# Fitting a minibinder to a NifU family protein

A protein surface that mixes oily side chains with charged ones poses a chemical problem: a binder must cover the nonpolar patches without stranding charges away from water. Here the surface belongs to a SUF system NifU family Fe-S cluster assembly protein from Spirochaetaceae, and the binder is a helical, 83-residue miniprotein. All structures and effects are computed, and none has been confirmed by experiment.

Target: MSLYKETLMKHFRDPQFKRELTNYQEMEDGVNPSCGDNITLYLNKNDNIIEEISFTGNGCAISMASADILCSIITKTTDPKAVILEFIQMITGGDITFKDDLEVLNVFKEMQNFPARRSCAILPWKTLEKVLS

Starting binder: NSASEAAKREAAERILMMLLLSFMDMFSSGGQSAEERKAEVRRLFQQGLDRFRREIGGPDPELEEEFAEFEQALLDVVDELNQ

Co-folded model of the target and the binder:
């Protein structure tokens, strides 16, 4: 099984960030209008740095795995808005490859070939974009 | 030839990803037994394997072993998640 498939499986089978934070500064709800999937992000941030983040939600497994992956890496960047933009560009057809701590995001490059799954994968990222705007 | 082997590898990876995404979708609804989900996994993999053979023009035992290993891994996950 390739590293990308193992990674999706791990985040689907055993999500590490699917819980409500005990003390959060901000929360944001997101809903996928196509299927009614919902997610809530809980986060603590300082300026542009996300220090702690988690999620809850109901919906398709791809939205939940995407949310868990987002939570696992977004605290490792000083520019989360740029990462969100690049992720959405990659999923919608852009020639973008993530490096270093963000390399796990490349697992979603295949979503270019699965248009019906793009909105599921994007939902957590659009929700984060809302709270950061 | 190397171009033909690369094309077979690419087809296998794409179809295995399709199978994973379909597997993940079967957990978006409740109420299915472990046996019902395992039967669906086996059906999906047979369909995926048939598509793979059509795309590459015949069987490829080494790559088909990867399909079988992945199928078994997903069957094990059904047991884990249905507890």
């Amino acid at each position: 099984m390739s590293l990308y498939k193992e990674t999706l499986m791990k985040h689907f089978r055993d999500p590490q960030f699917k819980r409500e934070l005990t003390n959060y500064q901000e929360m944001e709800d997101g809903v996928n209008p196509s299927c009614g999937d919902n997610i809530t992000l809980y986060l603590n941030k300082n300026d542009n740095i996300i220090e702690e983040i988690s999620f809850t939600g109901n919906g398709c497994a791809i939205s939940m795995a995407s949310a868990d992956i987002l939570c696992s890496i977004i605290t490792k960047t000083t520019d989360p808005k740029a990462v969100i933009l690049e992720f959405i560009q990659m999923i919608t057809g852009g020639d973008i490859t993530f490096k270093d701590d963000l390399e796990v995001l490349n697992v979603f490059k295949e979503m270019q070939n699965f248009p019906a799954r793009r909105s599921c994968a994007i939902l957590p990222w659009k929700t984060l974009e809302k709270v950061l705007s | 030839n190397s171009a033909s082997e690369a094309a077979k590898r690419e087809a296998a990876e794409r179809i295995l990803m399709m199978l994973l995404l379909s597997f993940m979708d079967m957990f978006s609804s409740g109420g299915q037994s472990a046996e019902e989900r395992k039967a669906e996994v086996r059906r999906l993999f047979q369909q995926g394997l048939d598509r793979f053979r059509r795309e590459i023009g015949g069987p490829d035992p080494e790559l088909e072993e990867e399909f079988a290993e992945f199928e078994q891994a997903l069957l094990d996950v059904v047991d884990e998640l249905n507890q």

Each design mutates the template, meaning the best binder so far, and is compared with it.

## 1. Positions 18, 21 and 25

Changing M to I at position 18, L to F at 21 and D to M at 25, all in helix 1, is predicted to enhance affinity. Binder F21 reaches target L8, F108 and E110 while keeping I62, M111 and F114. Binder M25 trades a salt bridge with target R117 for packing on I62, F114 and R117, while binder I18 only grazes the surface. Fuller nonpolar coverage may explain the gain. All three mutations enter the template.

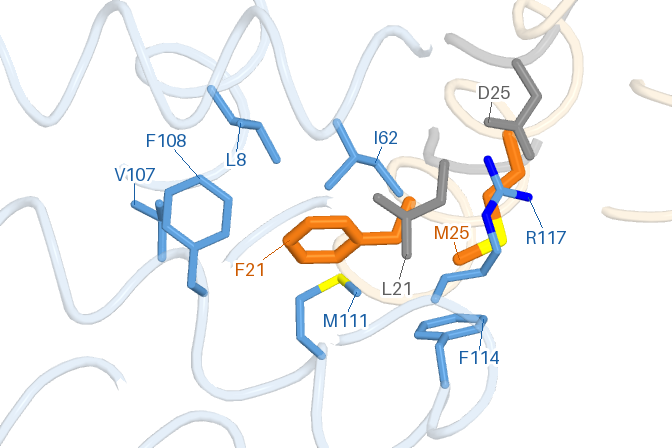
L to F at 21 and D to M at 25 near target I62, F114 and R117, with old side chains gray, new ones orange and target residues blue. These views use one predicted model apiece and draw its polar contacts as dashes; the text counts only contacts that most of the models share.

## 2. Positions 16, 20 and 70

With L to F at position 16, L to R at 20 and F to Y at 70, predicted affinity falls sharply. No reliable pose emerges. The original residues, from helices 1 and 3, all pack on target K5, so arginine at 20 might bring like charges together.

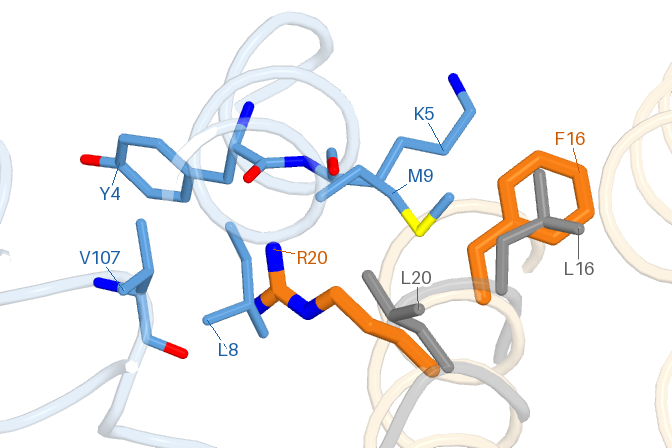
L to R at 20 and L to F at 16, overlaid on the template's pose near target K5, L8 and M9.

## 3. Positions 21 and 24

Modeling suggests that F to M at position 21 with M to R at 24 costs much affinity. The binder's placement becomes uncertain. Template M24 lies against target L8, F12, A61 and I62, probably a poor home for a charge, and the neighboring ring disappears too.

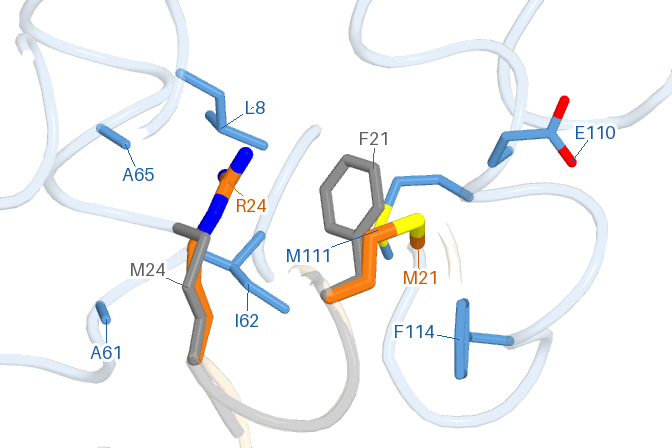
F to M at 21 and M to R at 24, overlaid on the template's pose near target L8, I62 and F114.

## 4. Positions 18, 27 and 80

Combining I to E at position 18, F to A at 27 and E to D at 80 strongly reduces predicted affinity. Binder E18 finds no lasting contact, A27 gives up packing on target F12, and the shorter D80 in helix 3 loses the salt bridge to target R13. Any of these could contribute.

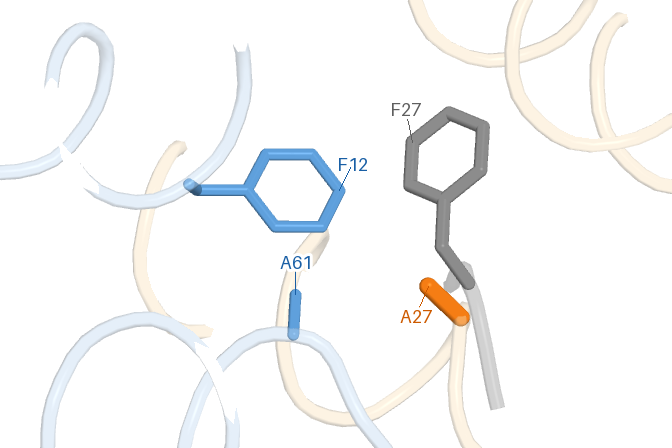
F to A at 27 beside target F12 and A61.

## 5. Position 17

When M becomes F at position 17, modeled affinity drops steeply. This helix 1 residue keeps target Y4 and K5 but exchanges V107 for E110, and binder F23, M25 and F70 each lose a contact. The rigid ring may disturb how the binder sits.

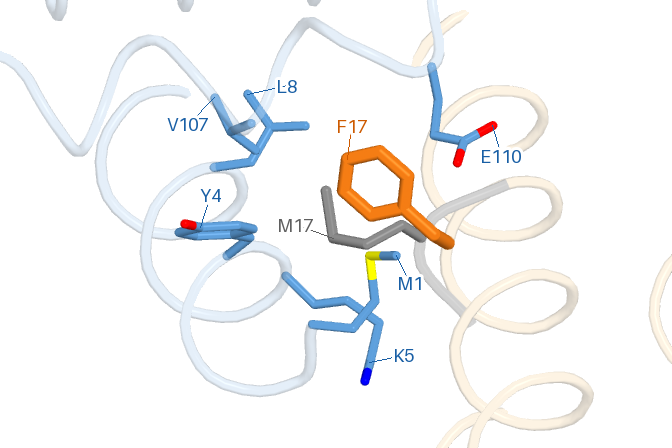
M to F at 17 among target Y4, K5, V107 and E110.

## 6. Positions 27, 66 and 74

Modeling indicates a large affinity loss for F to Y at position 27, E to N at 66 and L to H at 74. The pose is unreliable. Template F27 and L74 cover target F12 and M9, where added polarity may be unwelcome; binder E66 has no stable target partner.

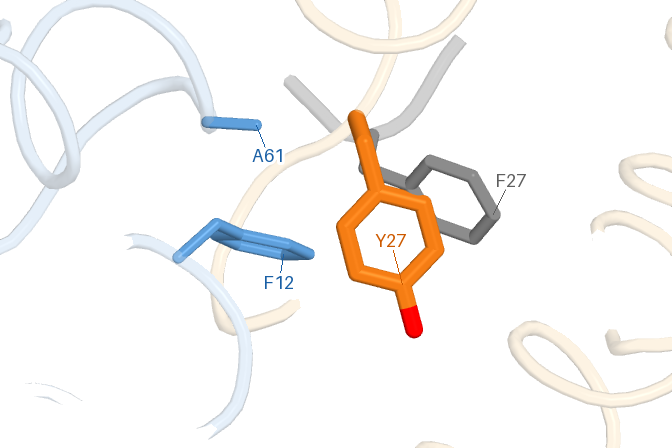
F to Y at 27 with target F12 and A61.

## 7. Position 13

E to S at position 13 is predicted to be affinity-neutral. The glutamate, in helix 1, packs on target M1 and S2 and hydrogen-bonds to the latter's backbone, whereas serine merely brushes S2. Those contacts appear dispensable, and the template keeps E13.

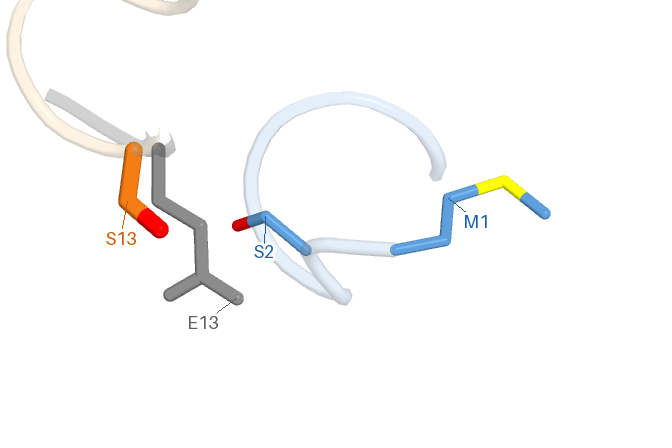
E to S at 13 beside target M1 and S2.

## 8. Positions 23, 27 and 70

With F to A at position 23, F to Y at 27 and F to L at 70, expected affinity plunges. No dependable complex is modeled. Template F23 and F27 flank target F12, and binder F70 covers target K5 and M9, so altering all three rings plausibly undermines the packing.

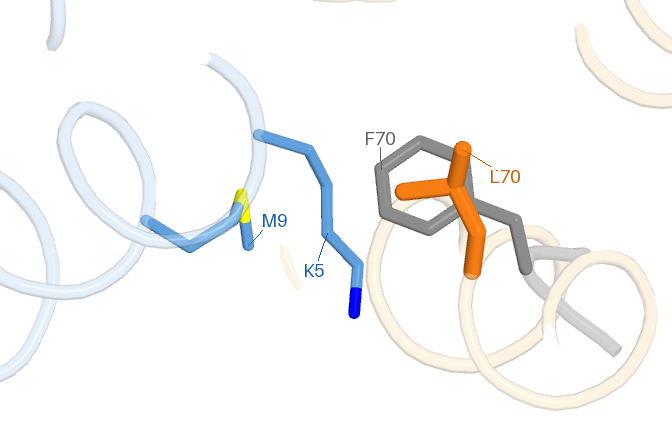
F to L at 70 with target K5 and M9.

## 9. Position 28

Modeling suggests that the binder gains affinity from S to D at position 28. Serine, late in helix 1, hardly reaches the target. Aspartate packs on target C60, hydrogen-bonds to the backbone of A61 and forms a salt bridge with R117. Its carboxylate seems well matched to both polar partners, and D28 joins the template.

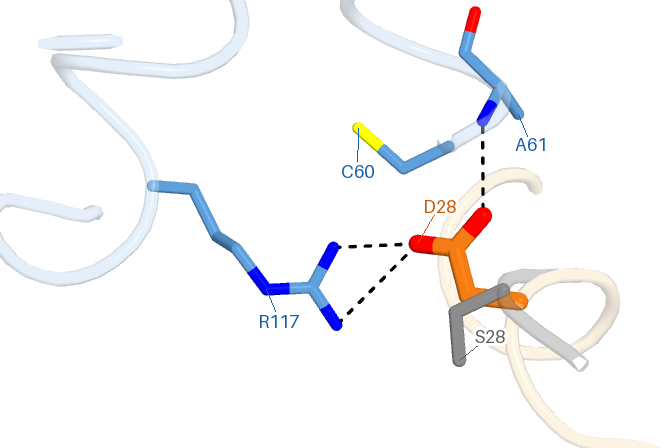
S to D at 28 near target C60, A61 and R117.

## 10. Position 28

D to Q at position 28 is a strongly affinity-reducing mutation in the prediction. Glutamine still touches target C60 and hydrogen-bonds to R117, but the salt bridge and the bond to A61 vanish. Charge and short reach both seem to matter.

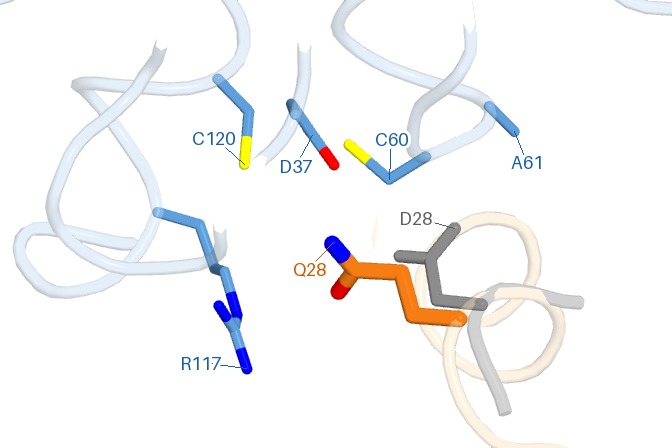
D to Q at 28 near target C60, A61 and R117.

## 11. Positions 24 and 81

After M to W at position 24 and L to W at 81, computed affinity falls far. Binder W24 adds target A65 to its partners and W81 stays on target F12, yet binder I18, F23 and M25 each lose a contact. The bulky rings may crowd out their neighbors.

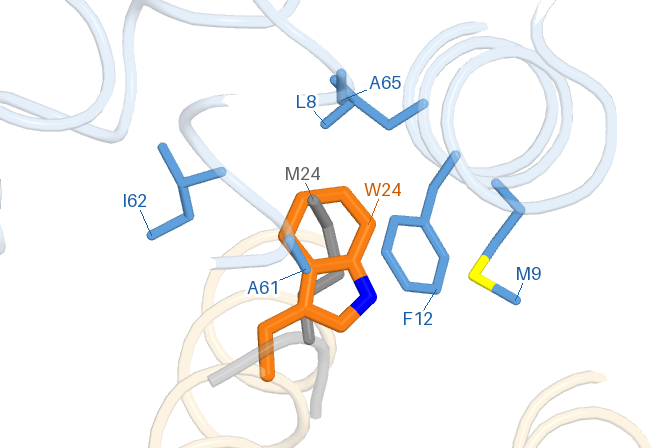
M to W at 24 among target L8, F12, I62 and A65.

## 12. Position 14

The binder is predicted to retain its affinity upon R to K at position 14. Both long, positive side chains lie against target E110 from helix 1, which likely makes them interchangeable. The template keeps R14.

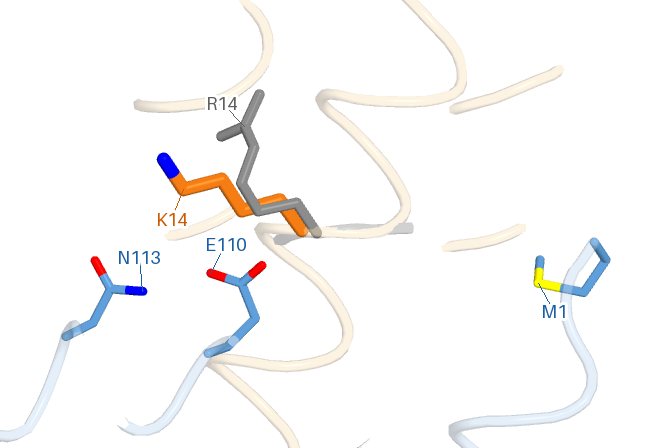
R to K at 14 near target E110 and N113.

## 13. Position 73

A to K at position 73 leaves predicted affinity about level. Alanine in helix 3 has no steady partner, while lysine forms a salt bridge with target E6. Such pairs often yield little because water competes for both charges. The template is unchanged.

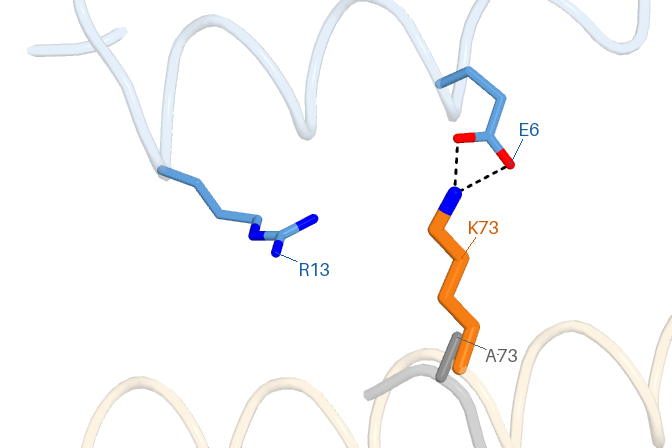
A to K at 73 near target E6 and R13.

## 14. Positions 13, 14 and 20

With E to M at position 13, R to E at 14 and L to M at 20, modeled affinity declines markedly. Binder M13 adds target Y4, but E14 leaves target E110, perhaps repelled by it, and binder M20 and L16 lose target K5. Their separate effects are unknown.

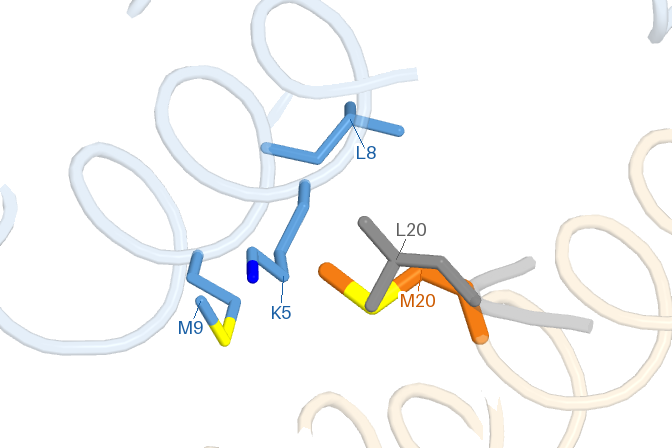
L to M at 20 beside target K5, L8 and M9.

## 15. Position 13

Modeling suggests that E to L at position 13 sheds considerable affinity. Leucine keeps target M1 and adds Y4, while binder L16 and M17 lose target K5. Since serine is tolerated, the trouble is probably added nonpolar bulk rather than lost charge.

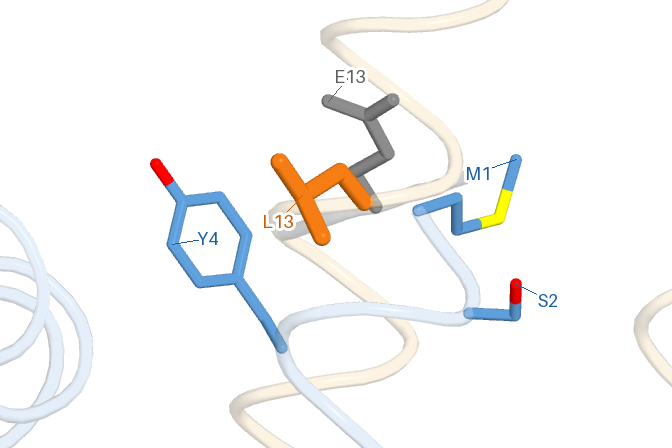
E to L at 13 near target M1, S2 and Y4.

## 16. Positions 13, 21 and 28

E to I at position 13, F to W at 21 and D to W at 28 together greatly reduce predicted affinity. The pose cannot be trusted. Tryptophan might overfill the site between target L8 and F114, and binder D28's polar bonds are forfeited.

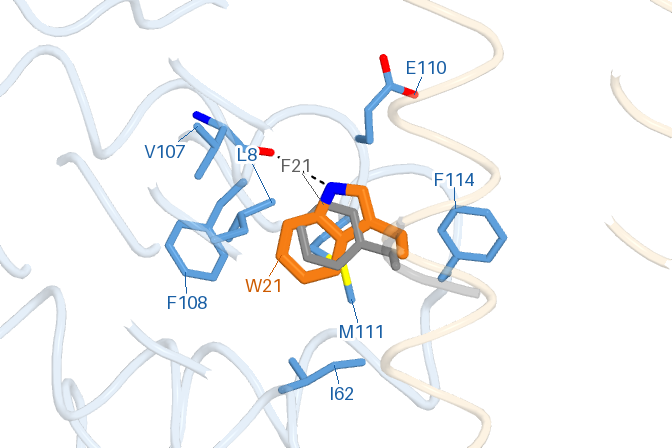
F to W at 21 with target L8, I62, M111 and F114.

## 17. Positions 17 and 73

With M to I at position 17 and A to K at 73, predicted affinity rises. Binder I17 keeps target V107 and E110 but releases Y4, K5 and L8, and binder K73 pairs with target E6. Lysine alone is neutral, which points to isoleucine or the combination, though the contacts do not show why. Both enter the template.

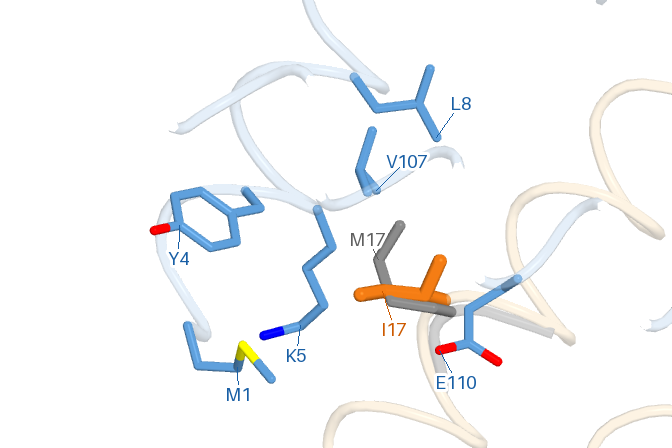
M to I at 17 near target Y4, V107 and E110.

## 18. Positions 18, 21 and 28

Modeling suggests that I to M at position 18, F to H at 21 and D to S at 28 lose affinity. The binder shifts: H21 hydrogen-bonds to target Y4 but leaves L8, F108 and M111, M18 keeps only target F114, and S28 only target C60. The new bond apparently cannot offset these losses.

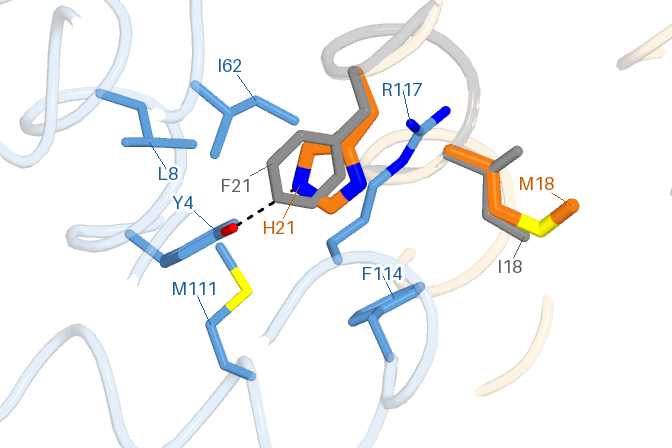
F to H at 21 and I to M at 18 near target Y4, I62 and F114, with the template overlaid on the new pose.

## What this target wants

The best binder is design 17, with a confidently modeled interface and predicted affinity far above the start.

Final binder: NSASEAAKREAAERILIILLFSFMMMFDSGGQSAEERKAEVRRLFQQGLDRFRREIGGPDPELEEEFAEFEQKLLDVVDELNQ

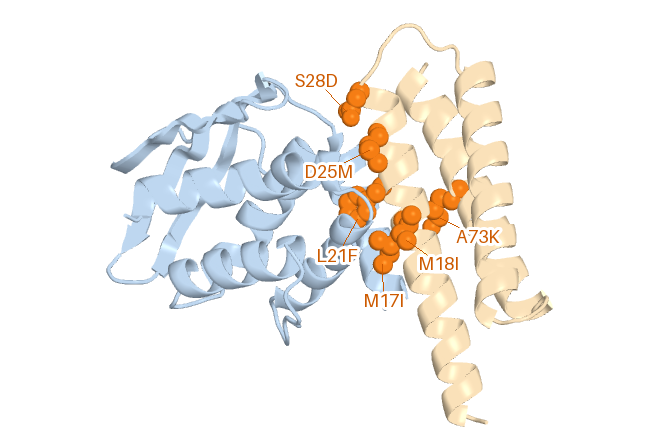
The final complex, with the target pale blue, the binder pale orange and mutated side chains as orange spheres.

The predictions favor a nonpolar face on binder helix 1: F21 against target L8, I62, M111 and F114, bordered by I17, I18, L20, M24 and M25. Binder F23, F27 and L81 surround target F12, while F70 and L74 cover target M9. Most of these were varied only in groups, so their individual importance is uncertain.

The clearest polar preference is aspartate at binder position 28, engaging target R117 and the A61 backbone. At the edges, the models accept glutamate or serine at 13, arginine or lysine at 14, and lysine at 73, with E80 retained opposite target R13. They disfavor leucine at 13, phenylalanine at 17, glutamine at 28, and combinations that put charges or tryptophans into the nonpolar face.